# Reshaping a Helical Minibinder for FliJ

The target was the flagellar protein FliJ from Acidobacteriota. The binding site lay on two helical stretches and a short adjoining loop, where hydrophobic side chains sat among several arginines.

Target sequence: MARFRFRLEPVLQMRQRAEDQAQQALARAERQLQEAERGLALAENRLGDAYAAANEAERGGADVIRLTWHRNWIVVKTRDVEAARLDVRDRLETRDLRLRQAQEARKQRLVLARFKDRAQQAYDADVARLEMQAIDELATIKAARRAGDFQ

Starting binder, a 69-residue design built around two helices: SEKLLKMIKELEEIIPELRKELKELIEKAKKDGGDDPKAKEEIKEYAEAIKVLEKILAELKEKYIRENQ

Predicted structure:
């Protein structure tokens, strides 16, 4: 009994790898969400610029043809914002799914880790008991020899 | 795939063994009056481990079917 062997060690190692993979998938989803959020911020800034340009052209007395160009540009930029908002929504849903998967993987690993710790403790207690039995047997032999010497 | 099937078979052997150990722990706890906190904790840990292993086994079987369709 020189070392502890946990029969479920391959399963625990598999769940440790599954947790690592779930955390990596979450990190990728978080990066993709951040990229989509930056894309939305850019689209919003460009829409703001389109409104500012249209307002300046109107104050400057631009003709109907020029003002129509600005209105069309605002429509394009508004559609860009709408597309960016949908991308953020999609990435958020993916991130939330990966978060739930990572939390479940952690829970499963922790359950098995606690079970392993209990098995380790039982093994260590067994080893200690066997060592005490050997010490007691040696003391009994010495006592029997001393009693025989007296007789 | 071969590694996957080996783990499925190992879990199918281990889970019934753990259920038998859990049954024995419950019967011992009933005989001792059922008030030992260490016995209650050990029973809970076995039950939780078995639940997790059963879920893992189900997931592995689904993965095996997908890989061999």

Every structure and binding outcome described here was computed, not measured.

## Round 1

I14V/I15L/I56E yielded a binder predicted to grip the target far less firmly than the starting design. No reliable bound arrangement emerged. Binder I14 had rested against target R7 and L8, and I56 against target R15, while binder I15 had no stable contact. Glutamate might seem a natural partner for arginine, but much of an arginine side chain is hydrocarbon, and removing its nonpolar neighbor may have been costly.

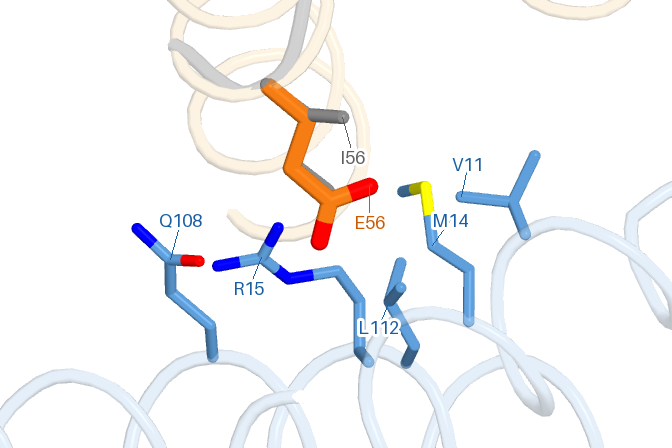
I56E, overlaid on the earlier pose near target M14 and R15, with the old side chain gray, the new one orange and target residues blue. Dashes in these pictures mark polar contacts in a single prediction; the description keeps to bonds found in a majority of the models.

## Round 2

With I14K/E45Y/A49S, predicted recognition deteriorated sharply, and the model could not place the binder reliably. Binder E45 had both lain against target R118 and formed a salt bridge with it, a pairing of opposite charges that tyrosine cannot make. Serine added polarity where A49 had met target F115, and lysine put a positive charge near target R7. Any of these could have contributed.

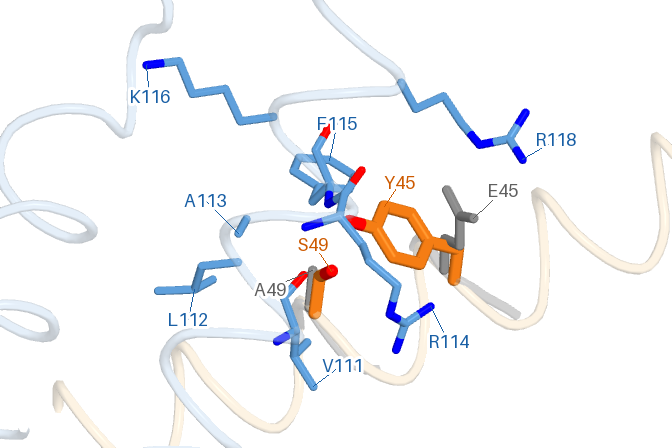
A49S and E45Y, overlaid on the earlier pose near target F115 and R118.

## Round 3

I14L/E42R/E48D/V52I was predicted to impair binding severely, leaving no dependable model of the complex. Binder V52 had nestled among target Q108, V111 and L112, where isoleucine may have been too large. E42R risked repulsion from target R118, and E48D shortened the side chain that had paired with target R114.

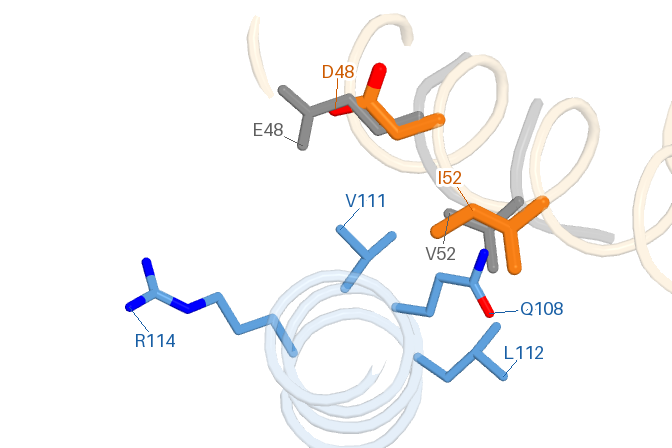
V52I and E48D beside target Q108, V111, L112 and R114.

## Round 4

E17Y/L60I gave a loss of predicted affinity. Binder E17 had formed a salt bridge with target R7, whereas tyrosine found no lasting partner. I60 kept leucine's contact with target M14. Binder E10 and E13 took up pairing with R7, but V52 lost its hold on target L112, and the new bridges apparently did not compensate.

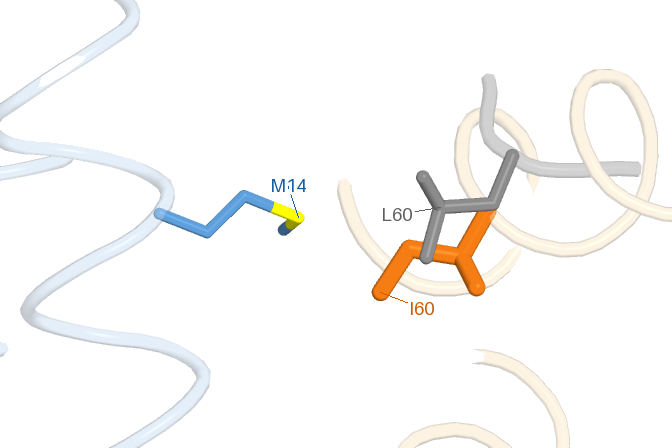
L60I beside target M14.

## Round 5

With M7F/A39E in place, the modelled binder bound about as well as the working design. Binder M7 had lain against target P10 and M14; phenylalanine retained only P10. Position 39 had no consistent target contact before or after. Neither swap was kept.

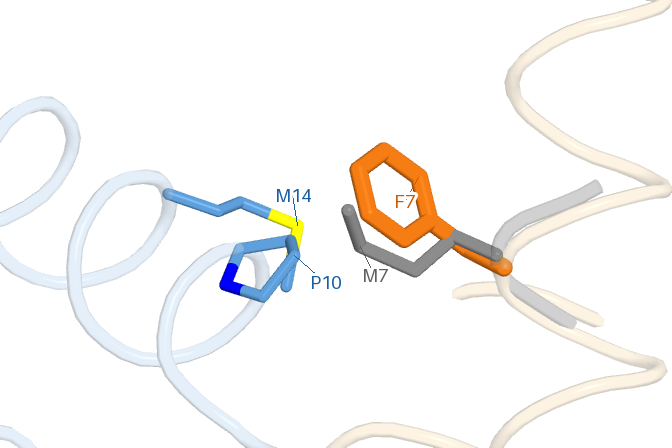
M7F beside target P10 and M14.

## Round 6

Predicted binding after E45D/A49S/L60K was far worse than that of the working design, and the binder's placement became uncertain. Aspartate preserved the charge of E45 but offered less reach toward target R118. The other swaps put polar groups where binder A49 and L60 had met hydrophobic target F115 and M14, a likely mismatch.

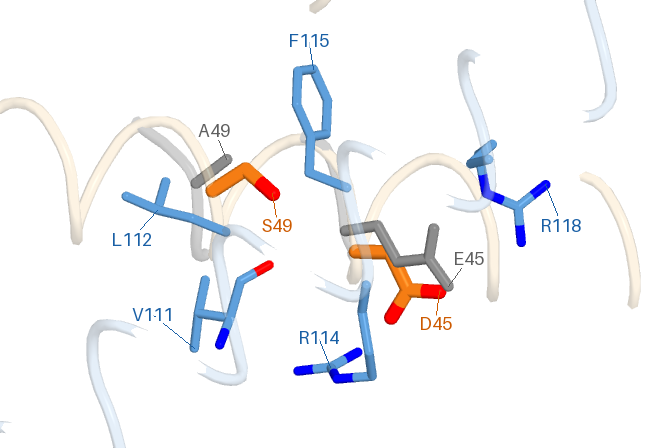
A49S and E45D, overlaid on the earlier pose near target F115 and R118.

## Round 7

M7F/K20E/I56V/I65A yielded a binder expected to hold the target about as firmly as the working design. Binder F7 touched both target P10 and M14. Although smaller than isoleucine, V56 added target V11 and M14 to the existing R15 contact. Positions 20 and 65 had no regular partners. Broader contact brought no clear advantage, and the swaps were set aside.

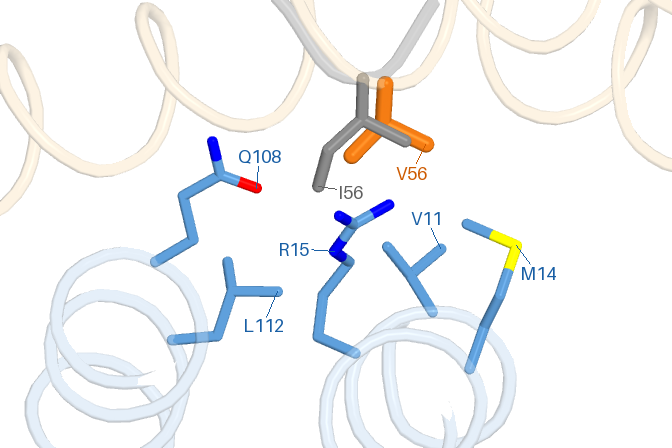
I56V beside target V11, M14 and R15.

## Round 8

With G34F/K51P/K55I/Q69A, predicted recognition continued essentially unaltered. Binder K55 gave up its salt bridge with target E104, and isoleucine merely grazed target Q108. The other swapped positions made no sustained contact, though proline can distort a helix. New binder contacts with target R7 and L8 may have offset those lost between Y46 and target F115 and between V52 and target L112. The starting sequence remained the working design.

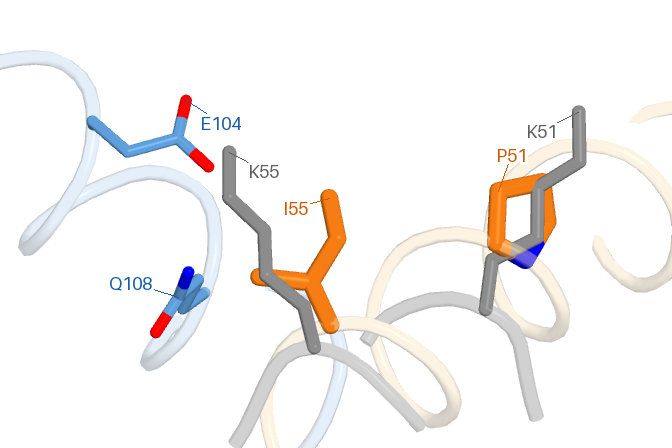
K55I and K51P near target E104 and Q108.

## Round 9

D32N/K38D/K55I was predicted to improve binding, and the variant became the working design. Binder I55 again traded the bridge to target E104 for a light touch on Q108, while position 32 stayed out of contact. Position 38 only brushed target R118 before and after, so direct contacts did not explain the gain. Replacing a positive charge with a negative one near that arginine may have helped, but the swap was not tested alone.

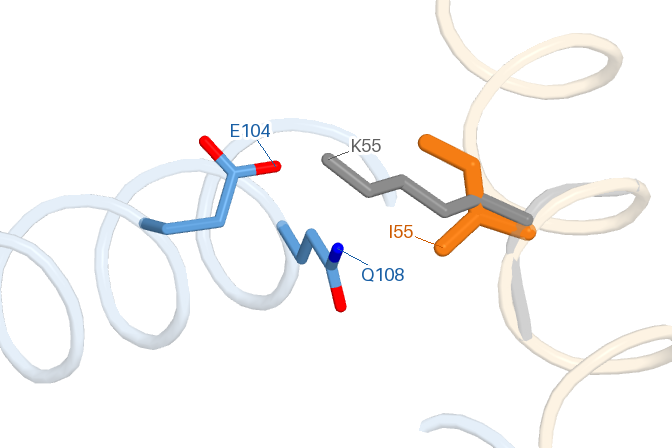
K55I near target E104 and Q108.

## Round 10

E13Q/E45S/A49G/I56V gave a large loss of predicted affinity. Binder S45 lacked glutamate's packing and salt bridge with target R118, and G49 only skimmed target F115 and its neighbors. Glycine also tends to destabilize helices. Q13 lost a faint contact with target R7. Since V56 made the same contacts as in round 7, the other swaps were the likelier causes.

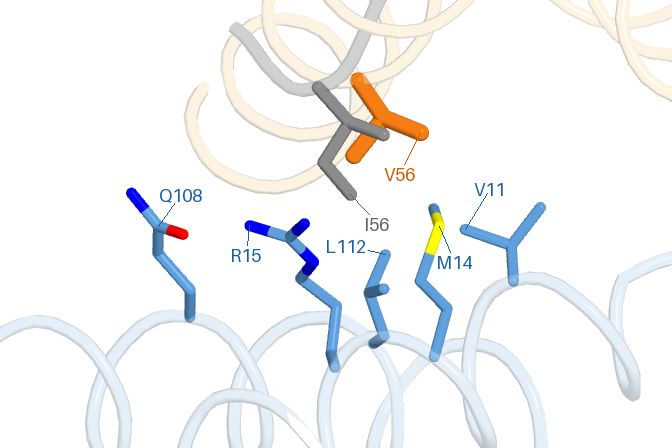
I56V beside target V11, M14 and R15.

## Round 11

With L18M/E45L/A49L/E59Y in place, the binder was expected to bind much worse, and no trustworthy complex was predicted. The swaps removed the charges through which binder E45 and E59 had paired with target R118 and R15. Binder L18 and A49 had both adjoined target F115. Methionine resembles leucine in size, but leucine in place of alanine may have crowded the ring.

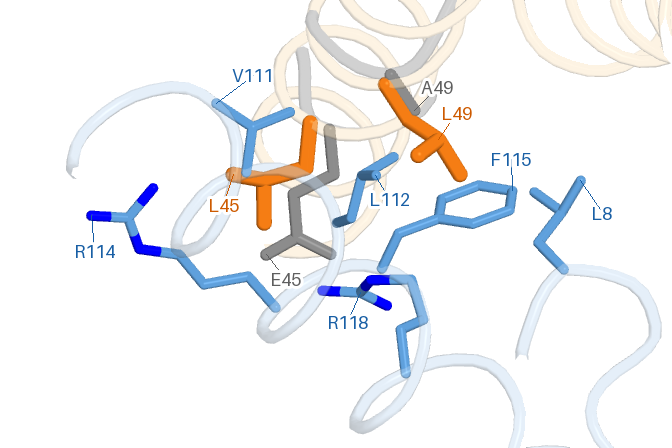
A49L and E45L, overlaid on the earlier pose near target F115 and R118.

## Round 12

Predicted binding after I56V/I65A was better than that of the working design, and both swaps were carried forward. Binder V56 again met target V11, M14 and R15, while A65 had no stable contact. Elsewhere on the binder, L53 shifted from target L112 to V11, L60 settled against target M14, and E42 bridged to target R118. The smaller valine may have let the helix sit closer, although round 7 had shown no gain from this pair alongside other swaps in an earlier design.

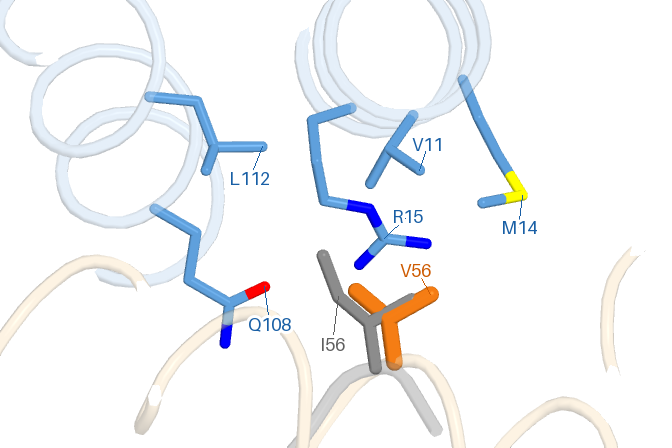
I56V beside target V11, M14 and R15.

## Round 13

M7L/E17Q/D38N/E48M yielded a binder predicted to grip less firmly. In the working design, binder E17 and D38 had bridged to target R7 and R118; their neutral amide replacements kept only slight contact. Binder E21 also lost its bridge to R7, though E13 gained one. M48 retained contact with target V111, and position 7 touched the target only lightly with either residue. Lost charge pairing seemed the likeliest explanation.

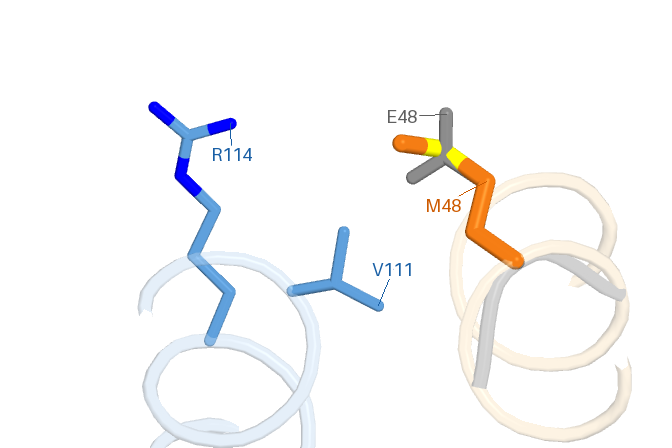
E48M beside target V111 and R114.

## Round 14

With M7F/P16A/L18M/G34F, predicted recognition improved, and this variant became the working design. Binder F7 lay against target P10 and M14, where methionine had only grazed P10 and V11. Flexible M18 reached target L8 while keeping F115. Binder V52 gained target R15, although E42 lost its bridge to target R118. Neither A16 nor F34 made steady contact, but replacing proline may have stabilized the first helix. No single swap could be credited.

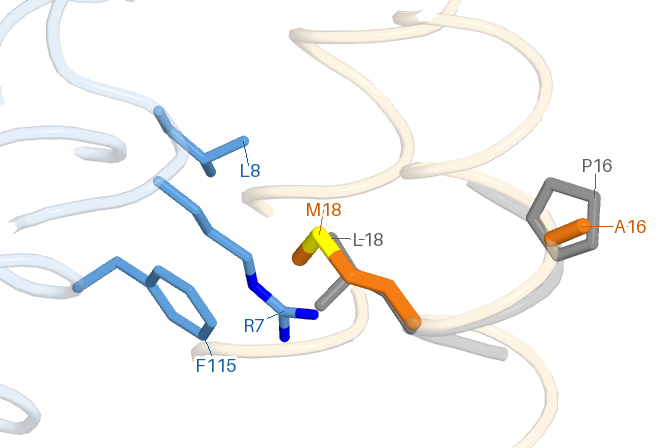
L18M and P16A near target R7, L8 and F115.

## Round 15

E42V/V52F/E59D greatly weakened computed binding, and no convincing bound structure remained. Binder V52 had been surrounded by target R15, Q108, V111 and L112, which likely left little room for an aromatic ring. E59D shortened the partner of target R15, and E42V removed an acidic neighbor of target R118.

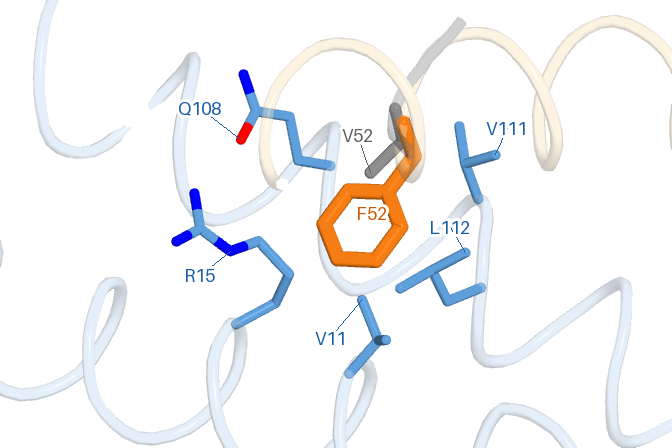
V52F, overlaid on the earlier pose near target R15, Q108, V111 and L112.

## Round 16

M18L/L53A left predicted affinity about level and was not adopted. Binder L18 reached both target L8 and F115, so that contact did not require methionine. A53 kept only a trace of leucine's contact with target L8 and V11. New contacts from binder L11 to target V11 and binder I14 to target R7 may have made up the difference.

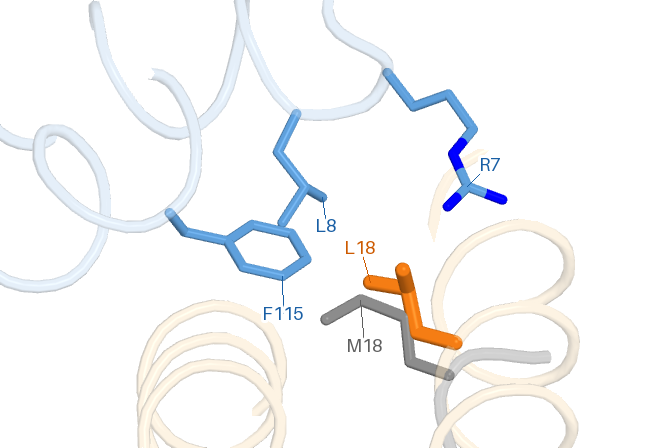
M18L beside target R7, L8 and F115.

## What the target favors

The best design came from round 14 and combined the swaps of rounds 9, 12 and 14. It was predicted to bind far better than the starting design, with a confidently modelled interface.

Final sequence: SEKLLKFIKELEEIIAEMRKELKELIEKAKKNGFDDPDAKEEIKEYAEAIKVLEIVLAELKEKYARENQ

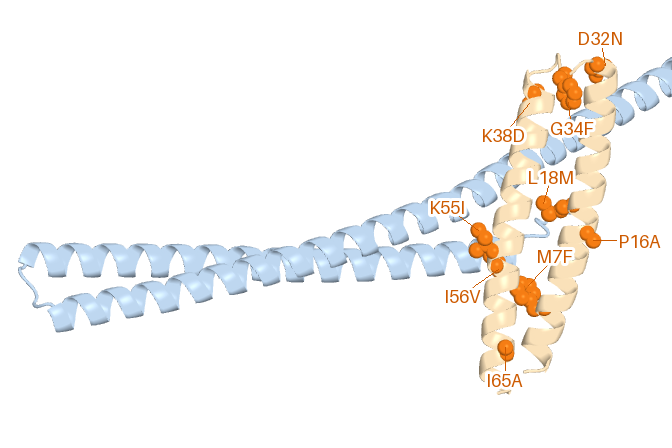
The final complex, with the target pale blue, the binder pale orange and side chains that differ from the start as orange spheres.

The predictions favor a closely fitted nonpolar center. On the binder, this means alanine at 49 against target F115, valine at 52 against target V111 and L112, and valine or isoleucine at 56 beside target R15. Larger side chains surround them: F7 and L60 on target M14, Y46 on target F115, and methionine or leucine at 18 between target L8 and F115.

Around that center, the predictions favor acids facing the target's arginines: binder E17 and E21 for R7, E59 for R15, and D38 and E45 for R118. The bridge to target E104 appeared dispensable.

The models argue against neutralizing or shortening those acids, enlarging binder position 52, or putting charge at 56 or 60. Every variant that altered binder I14, or E45 and A49 together, also fared far worse in prediction. Because swaps always came in groups, these cautions are inferences about each position.